# Substitutions in a minibinder against a ferritin-like diiron protein

The target is a ferritin-like diiron domain-containing protein from Pseudomonadota.

Target sequence: MPNLQELGKLLIGENVAEMLRCDLTLEQSARPMYQEAIAHCESVQDYISRELLEAILESEEDHIDWLETQLGLIDTVGLQNYIQSQMS

Starting binder sequence: SEKEAQLKLLRPLRRRNQKEFKQLQEAHQLLYDAKQRRARAVAADPDPSEKKAEEDRRYFKIFNKILSAIEENMRLIQEHIEDINDLMEKVAQ

Predicted starting complex, target first:
Amino acid sequence: MPNLQELGKLLIGENVAEMLRCDLTLEQSARPMYQEAIAHCESVQDYISRELLEAILESEEDHIDWLETQLGLIDTVGLQNYIQSQMS
Amino acid sequence: SEKEAQLKLLRPLRRRNQKEFKQLQEAHQLLYDAKQRRARAVAADPDPSEKKAEEDRRYFKIFNKILSAIEENMRLIQEHIEDINDLMEKVAQ
Repeated sequence: MPNLQELGKLLIGENVAEMLRCDLTLEQSARPMYQEAIAHCESVQDYISRELLEAILESEEDHIDWLETQLGLIDTVGLQNYIQSQMS
Repeated sequence: SEKEAQLKLLRPLRRRNQKEFKQLQEAHQLLYDAKQRRARAVAADPDPSEKKAEEDRRYFKIFNKILSAIEENMRLIQEHIEDINDLMEKVAQ
């Protein structure tokens, strides 16, 4: 068993990983809403709104890619090694 | 330090969510304004065809659904930003 200080570090690290997973879930659940809104804007020739929504969706996809990369690293090297890899 | 490493992860996460929130505010405003412009045009038409009237009803139904979904997503993002802030405070202690 790790001592209390090491256990505290493990719990905080798990909270960071959980925050990444929660963020990913939120981003993924929002994707259909953006797609539906973009389709509607196209159907009514609202190209200004469509352009903004497309930019938001593109940014969301980049964020999802980043999150999946981080979570994949955690899965591959383990949480403690991942946290250490982020130290300066 | 491990604290710095955790903050290096959490700060960009917060920043991306804050950016998305602001972008959704802009999109909401643009879509709301478009809805109002169409509502005024509908009110100005004294004798719309049955086809035009049905198209307008469908437009507002879909549009209201989209605005409501954006509002809900903004609420969820705000709650998530608050959760990130709370975790960053714990990490800083």

All structures and changes in binding described here come from prediction, not measurement.

## 1. Ser1→Thr

The starting binder is the first reference. Its Ser1, in the loop before helix 1, only grazes target Met87. The binder with Ser1→Thr is predicted to be a comparable hit, so the reference stands. Threonine also just brushes Met87, while binder Glu2 loses contact with that residue. This terminal position probably contributes little.

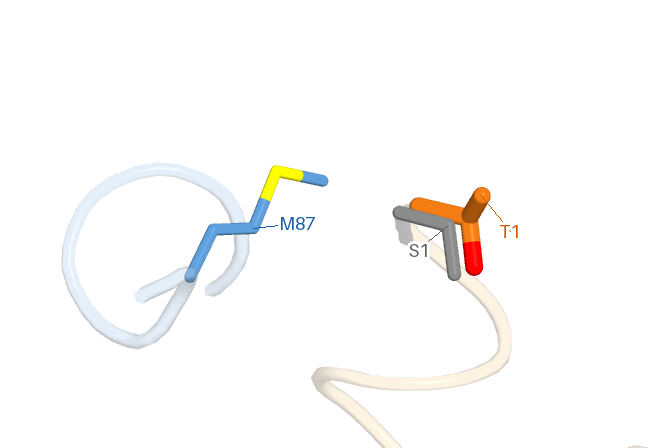
Ser1→Thr beside target Met87, with the old side chain in gray, the new one in orange and the target in blue. Throughout, dashed lines are the polar contacts of just the one model drawn; the text goes by what most predictions agree on, which may be fewer bonds.

## 2. Leu13→Pro

Binder Leu13, in helix 1, rests against target Met19, Leu20 and Asp23. The Leu13→Pro variant is expected to lose affinity and is set aside. Proline makes no lasting target contact, and the binder shifts, losing contacts near its N-terminus. Proline lacks a backbone amide hydrogen, so it probably disturbs the helix as well as removing leucine's packing.

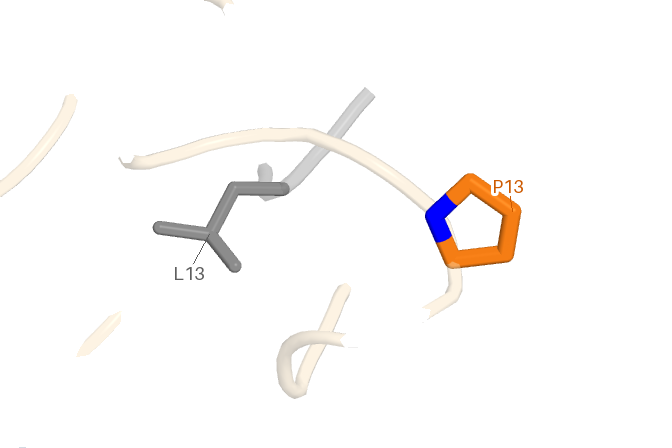
Leu13→Pro, with the old binder laid onto the new pose and no target residue near enough to draw.

## 3. Asn73→Gln

In helix 2, binder Asn73 touches target Met33 and hydrogen-bonds to target Tyr34. The predicted effect of Asn73→Gln is that binding gets neither stronger nor weaker, and asparagine stays. The longer glutamine trades both contacts for one with target Ala30, suggesting that the hydrogen bond is dispensable.

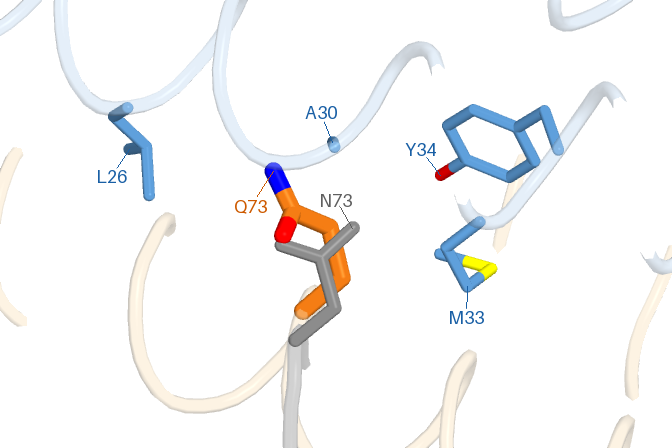
Asn73→Gln with target Leu26, Ala30, Met33 and Tyr34.

## 4. Leu76→Arg

Binder Leu76, in helix 2, lies against target Leu26. The design with Leu76→Arg is modelled as a hit comparable to the reference and is not adopted. Arginine still meets Leu26, with contacts both gained and lost elsewhere. Its aliphatic stem can probably stand in for leucine.

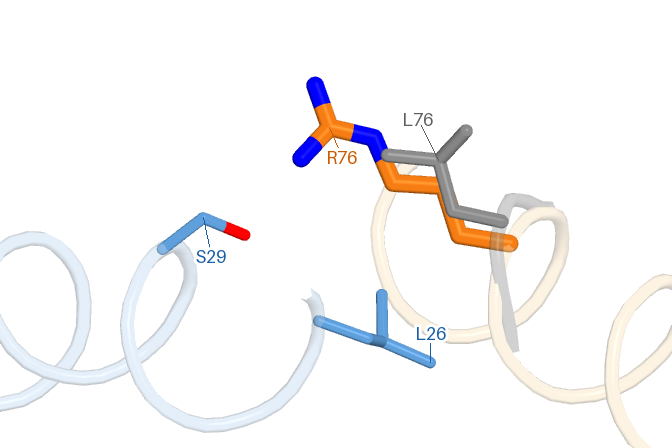
Leu76→Arg with target Leu26 and Ser29.

## 5. Asn17→Arg

Binder Asn17, in helix 1, hydrogen-bonds to target Asp23. The Asn17→Arg variant is predicted to lose affinity, so asparagine remains. Arginine forms a salt bridge with Asp23 and a hydrogen bond to target His63, but the pose shifts. Binder Glu2 and Ala5 lose contacts, and binder Glu20 approaches the like-charged Asp23. Accommodating the long side chain may cost more than the salt bridge returns.

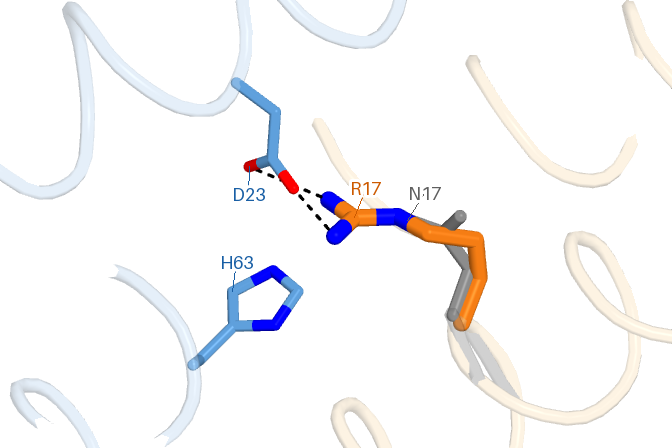
Asn17→Arg with target Asp23 and His63, the old binder laid onto the new pose.

## 6. Leu30→Met

Further along helix 1, binder Leu30 contacts target Ile48 and Leu52. Leu30→Met is expected to leave binding about the same, and the reference is unchanged. Methionine keeps only the Ile48 contact, and binder Leu31 parts from target Ser49. This end of the interface appears to tolerate looser packing.

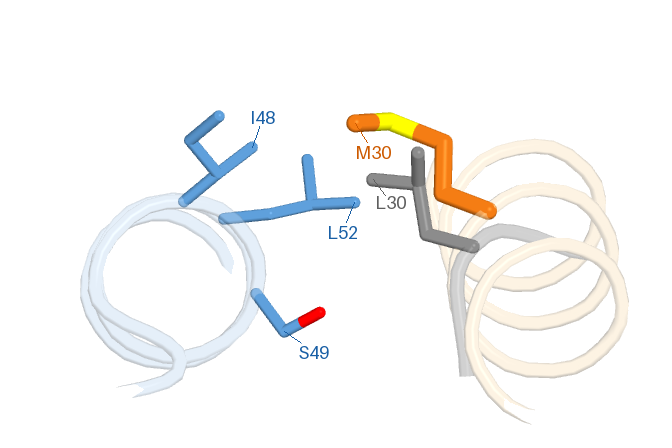
Leu30→Met with target Ile48, Ser49 and Leu52.

## 7. Arg16→His

Binder Arg16, in helix 1, leans on target His63. The binder with Arg16→His is predicted to be a stronger hit and becomes the reference. Histidine keeps the His63 contact, lies against target Glu60 and hydrogen-bonds to both Glu60 and target Glu27. Elsewhere, binder Asn73 loses its bond to target Tyr34. A compact side chain probably fits here better than arginine, even though the acidic neighbours would seem to invite a positive charge.

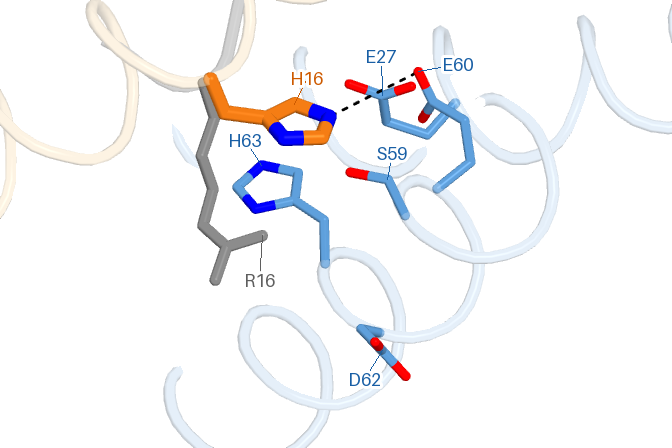
Arg16→His with target Glu27, Ser59, Glu60, Asp62 and His63.

## 8. His80→Lys

Binder His80, in helix 2, sits among target Met19, Cys22, Asp23 and Leu26, hydrogen-bonding to Asp23. The His80→Lys variant is computed to lose a great deal of affinity and is discarded. Lysine touches only Asp23, without the hydrogen bond. Binder Asn17 also loses its bond to Asp23, and binder Leu10 and Leu13 lose some packing. A flexible chain apparently cannot replace a ring that both fills this site and presents a hydrogen-bonding nitrogen.

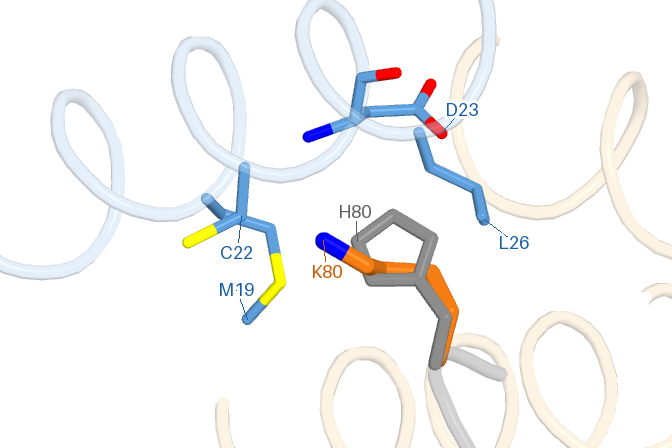
His80→Lys with target Met19, Cys22, Asp23 and Leu26.

## 9. His16→Leu

In the reference, binder His16 hydrogen-bonds to target Glu27 and Glu60 and touches target His63. With His16→Leu, predicted binding is neither stronger nor weaker, so histidine is retained. Leucine gives up the hydrogen bonds and settles against target His63 and Trp66. Those bonds are therefore unlikely to be the whole explanation for histidine's advantage over arginine. A shorter, largely uncharged side chain may be what counts.

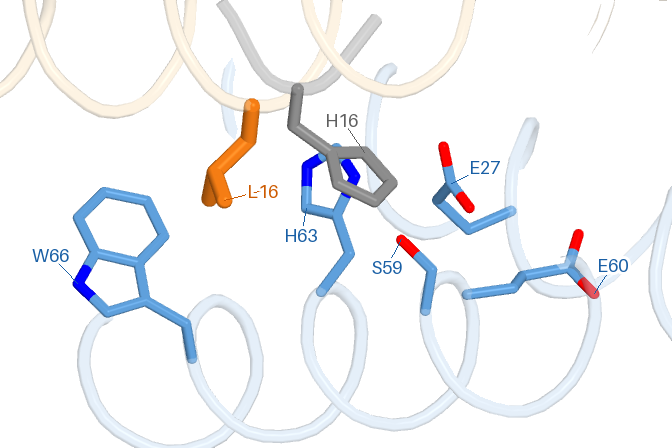
His16→Leu with target Glu27, Glu60, His63 and Trp66.

## 10. Ala27→Gly

Binder Ala27, in helix 1, nestles against target Leu52 and Leu53. The design with Ala27→Gly is modelled as a weaker hit than the reference and is dropped. Glycine only grazes target Ile56, and the pose shifts, costing contacts as far away as binder Ala5, Gln6 and Leu9. Removing the methyl group probably takes away a small hydrophobic anchor and makes the helix more flexible.

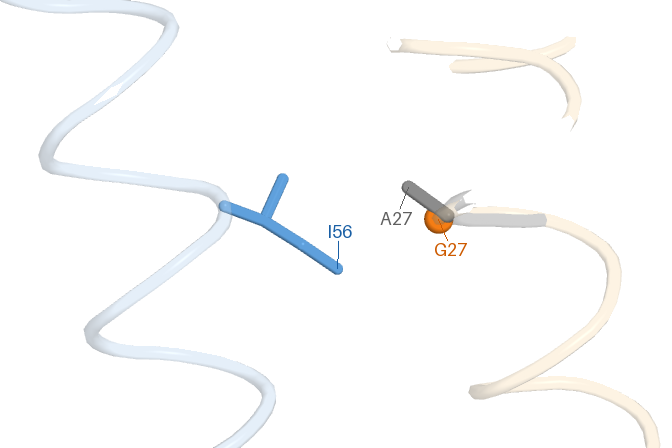
Ala27→Gly with target Ile56, the old binder laid onto the new pose.

## 11. Leu24→Phe

Binder Leu24, in helix 1, meets target Tyr34. The Leu24→Phe variant is expected to lose affinity, and leucine stays. Phenylalanine reaches target Met33 and Ile56 as well as Tyr34, so the contacts alone do not explain the result. The larger ring may crowd the site.

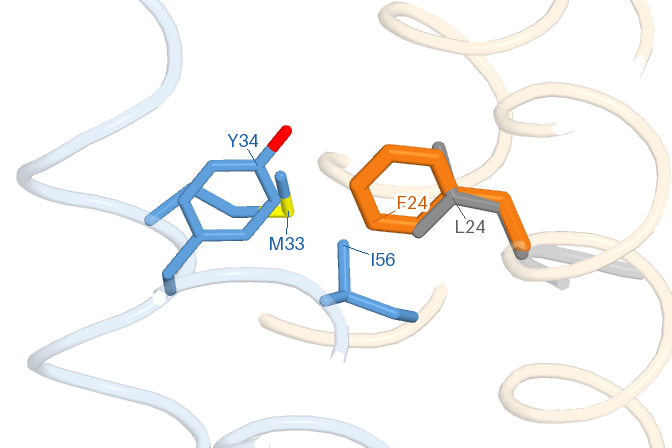
Leu24→Phe with target Met33, Tyr34 and Ile56.

## 12. Leu13→Ile

Binder Leu13 still contacts target Met19, Leu20 and Asp23. Leu13→Ile has little computed effect on binding and is not carried forward. Isoleucine keeps Leu20 and Asp23 but exchanges Met19 for target Trp66, while binder His80 and Asp83 also lose touch with Met19. Taken with the proline design, this suggests that the position needs a hydrophobic residue compatible with a helix, with some freedom of shape.

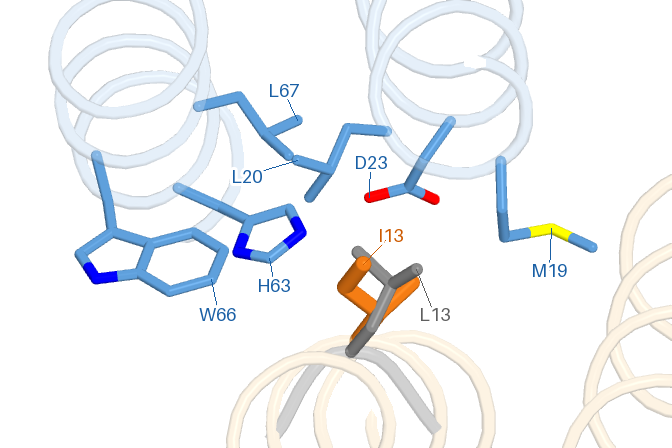
Leu13→Ile with nearby target residues, including Met19, Leu20, Asp23 and Trp66.

## 13. Leu76→Lys

Binder Leu76 again starts out against target Leu26. The binder with Leu76→Lys is predicted to be a comparable hit, leaving the reference in place. Lysine preserves the contact, and nothing changes elsewhere. As with arginine, the methylene groups probably supply the packing while the charge faces solvent.

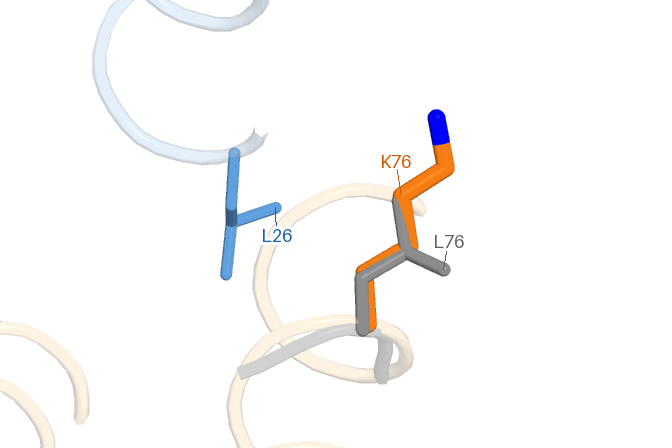
Leu76→Lys beside target Leu26.

## 14. Leu10→Met

Binder Leu10, in helix 1, touches target Val16 and Met19 in the reference. The Leu10→Met variant is predicted to lose affinity and is not kept. Methionine retains Val16 but not Met19. Branched leucine probably spans the two more effectively than the slender, flexible methionine.

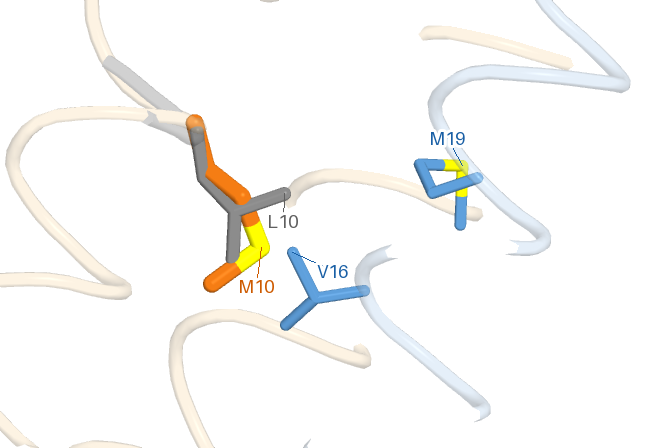
Leu10→Met with target Val16 and Met19.

## 15. Glu20→Arg

Binder Glu20, in helix 1, hydrogen-bonds to target Tyr34 and lies near the like charges of target Glu27 and Glu60. The expected effect of Glu20→Arg is that binding gets neither stronger nor weaker, so glutamate remains. Arginine forms salt bridges with both target glutamates and hydrogen bonds to target Ser59 and His63. However, the pose shifts, and although binder Glu2 and Lys8 gain contacts, binder Ala5, Gln6 and Leu9 lose some. The better charge pairing may be offset by this rearrangement.

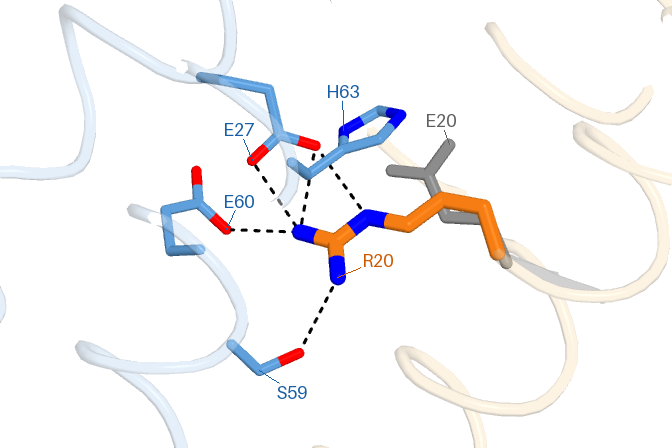
Glu20→Arg with target Glu27, Ser59, Glu60 and His63, the old binder laid onto the new pose.

## 16. Leu9→Ile

Binder Leu9, in helix 1, contacts target Val16, Tyr82 and Gln86 in the reference. The design with Leu9→Ile is predicted to be a stronger hit and becomes the new reference. Isoleucine keeps these partners and adds target Leu20. Binder Ala5 and Gln6 now reach target Ile83, while binder Lys65 loses its salt bridge with target Glu36. Branching closer to the backbone probably seats this end of the helix more snugly on a largely hydrophobic patch.

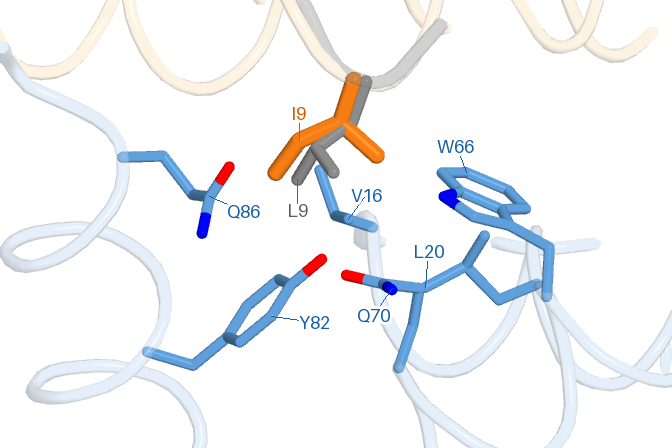
Leu9→Ile with nearby target residues, including Val16, Leu20, Tyr82 and Gln86.

## The resulting binder

The best design carries Arg16→His and Leu9→Ile. It is predicted to bind far better than the starting binder, and its interface is modelled with confidence.

Final binder sequence: SEKEAQLKILRPLRRHNQKEFKQLQEAHQLLYDAKQRRARAVAADPDPSEKKAEEDRRYFKIFNKILSAIEENMRLIQEHIEDINDLMEKVAQ

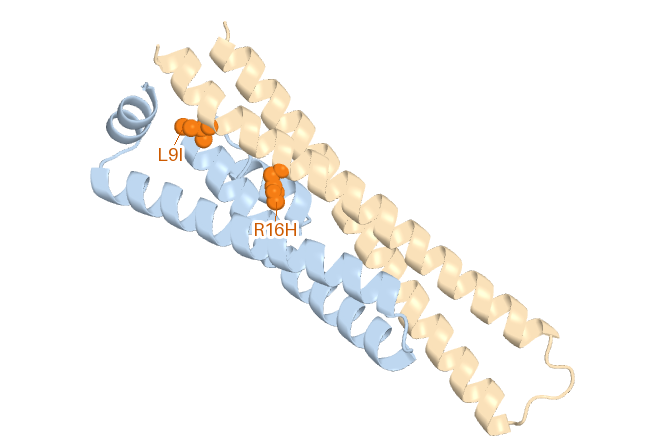
The final complex, with the target in pale blue, the binder in pale orange and the side chains that differ from the start as orange spheres.

## What this target wants from a binder

The predictions favor two helices that surround target Asp23 with hydrogen-bond partners and cover the hydrophobic surface beside it. Binder His80 appears central, supplying both ring packing and a hydrogen bond, with the short amide of binder Asn17 as the other partner. Along binder helix 1, they favor isoleucine at 9, leucine at 10, leucine or isoleucine at 13, leucine at 24 and alanine at 27. Binder position 16 does better with histidine, or the comparable leucine, than with arginine.

Binder positions 1, 30 and 73 tolerate the conservative substitutions tried, 76 accepts long basic side chains, and 20 accepts a charge reversal, all without predicted gain.

In the binder, the predictions disfavor proline at 13, glycine at 27, an aromatic ring at 24, methionine at 10, arginine at 17 and especially lysine at 80. Although the target offers several acidic residues, fitting its shape and preserving the pose appear to matter more than adding salt bridges.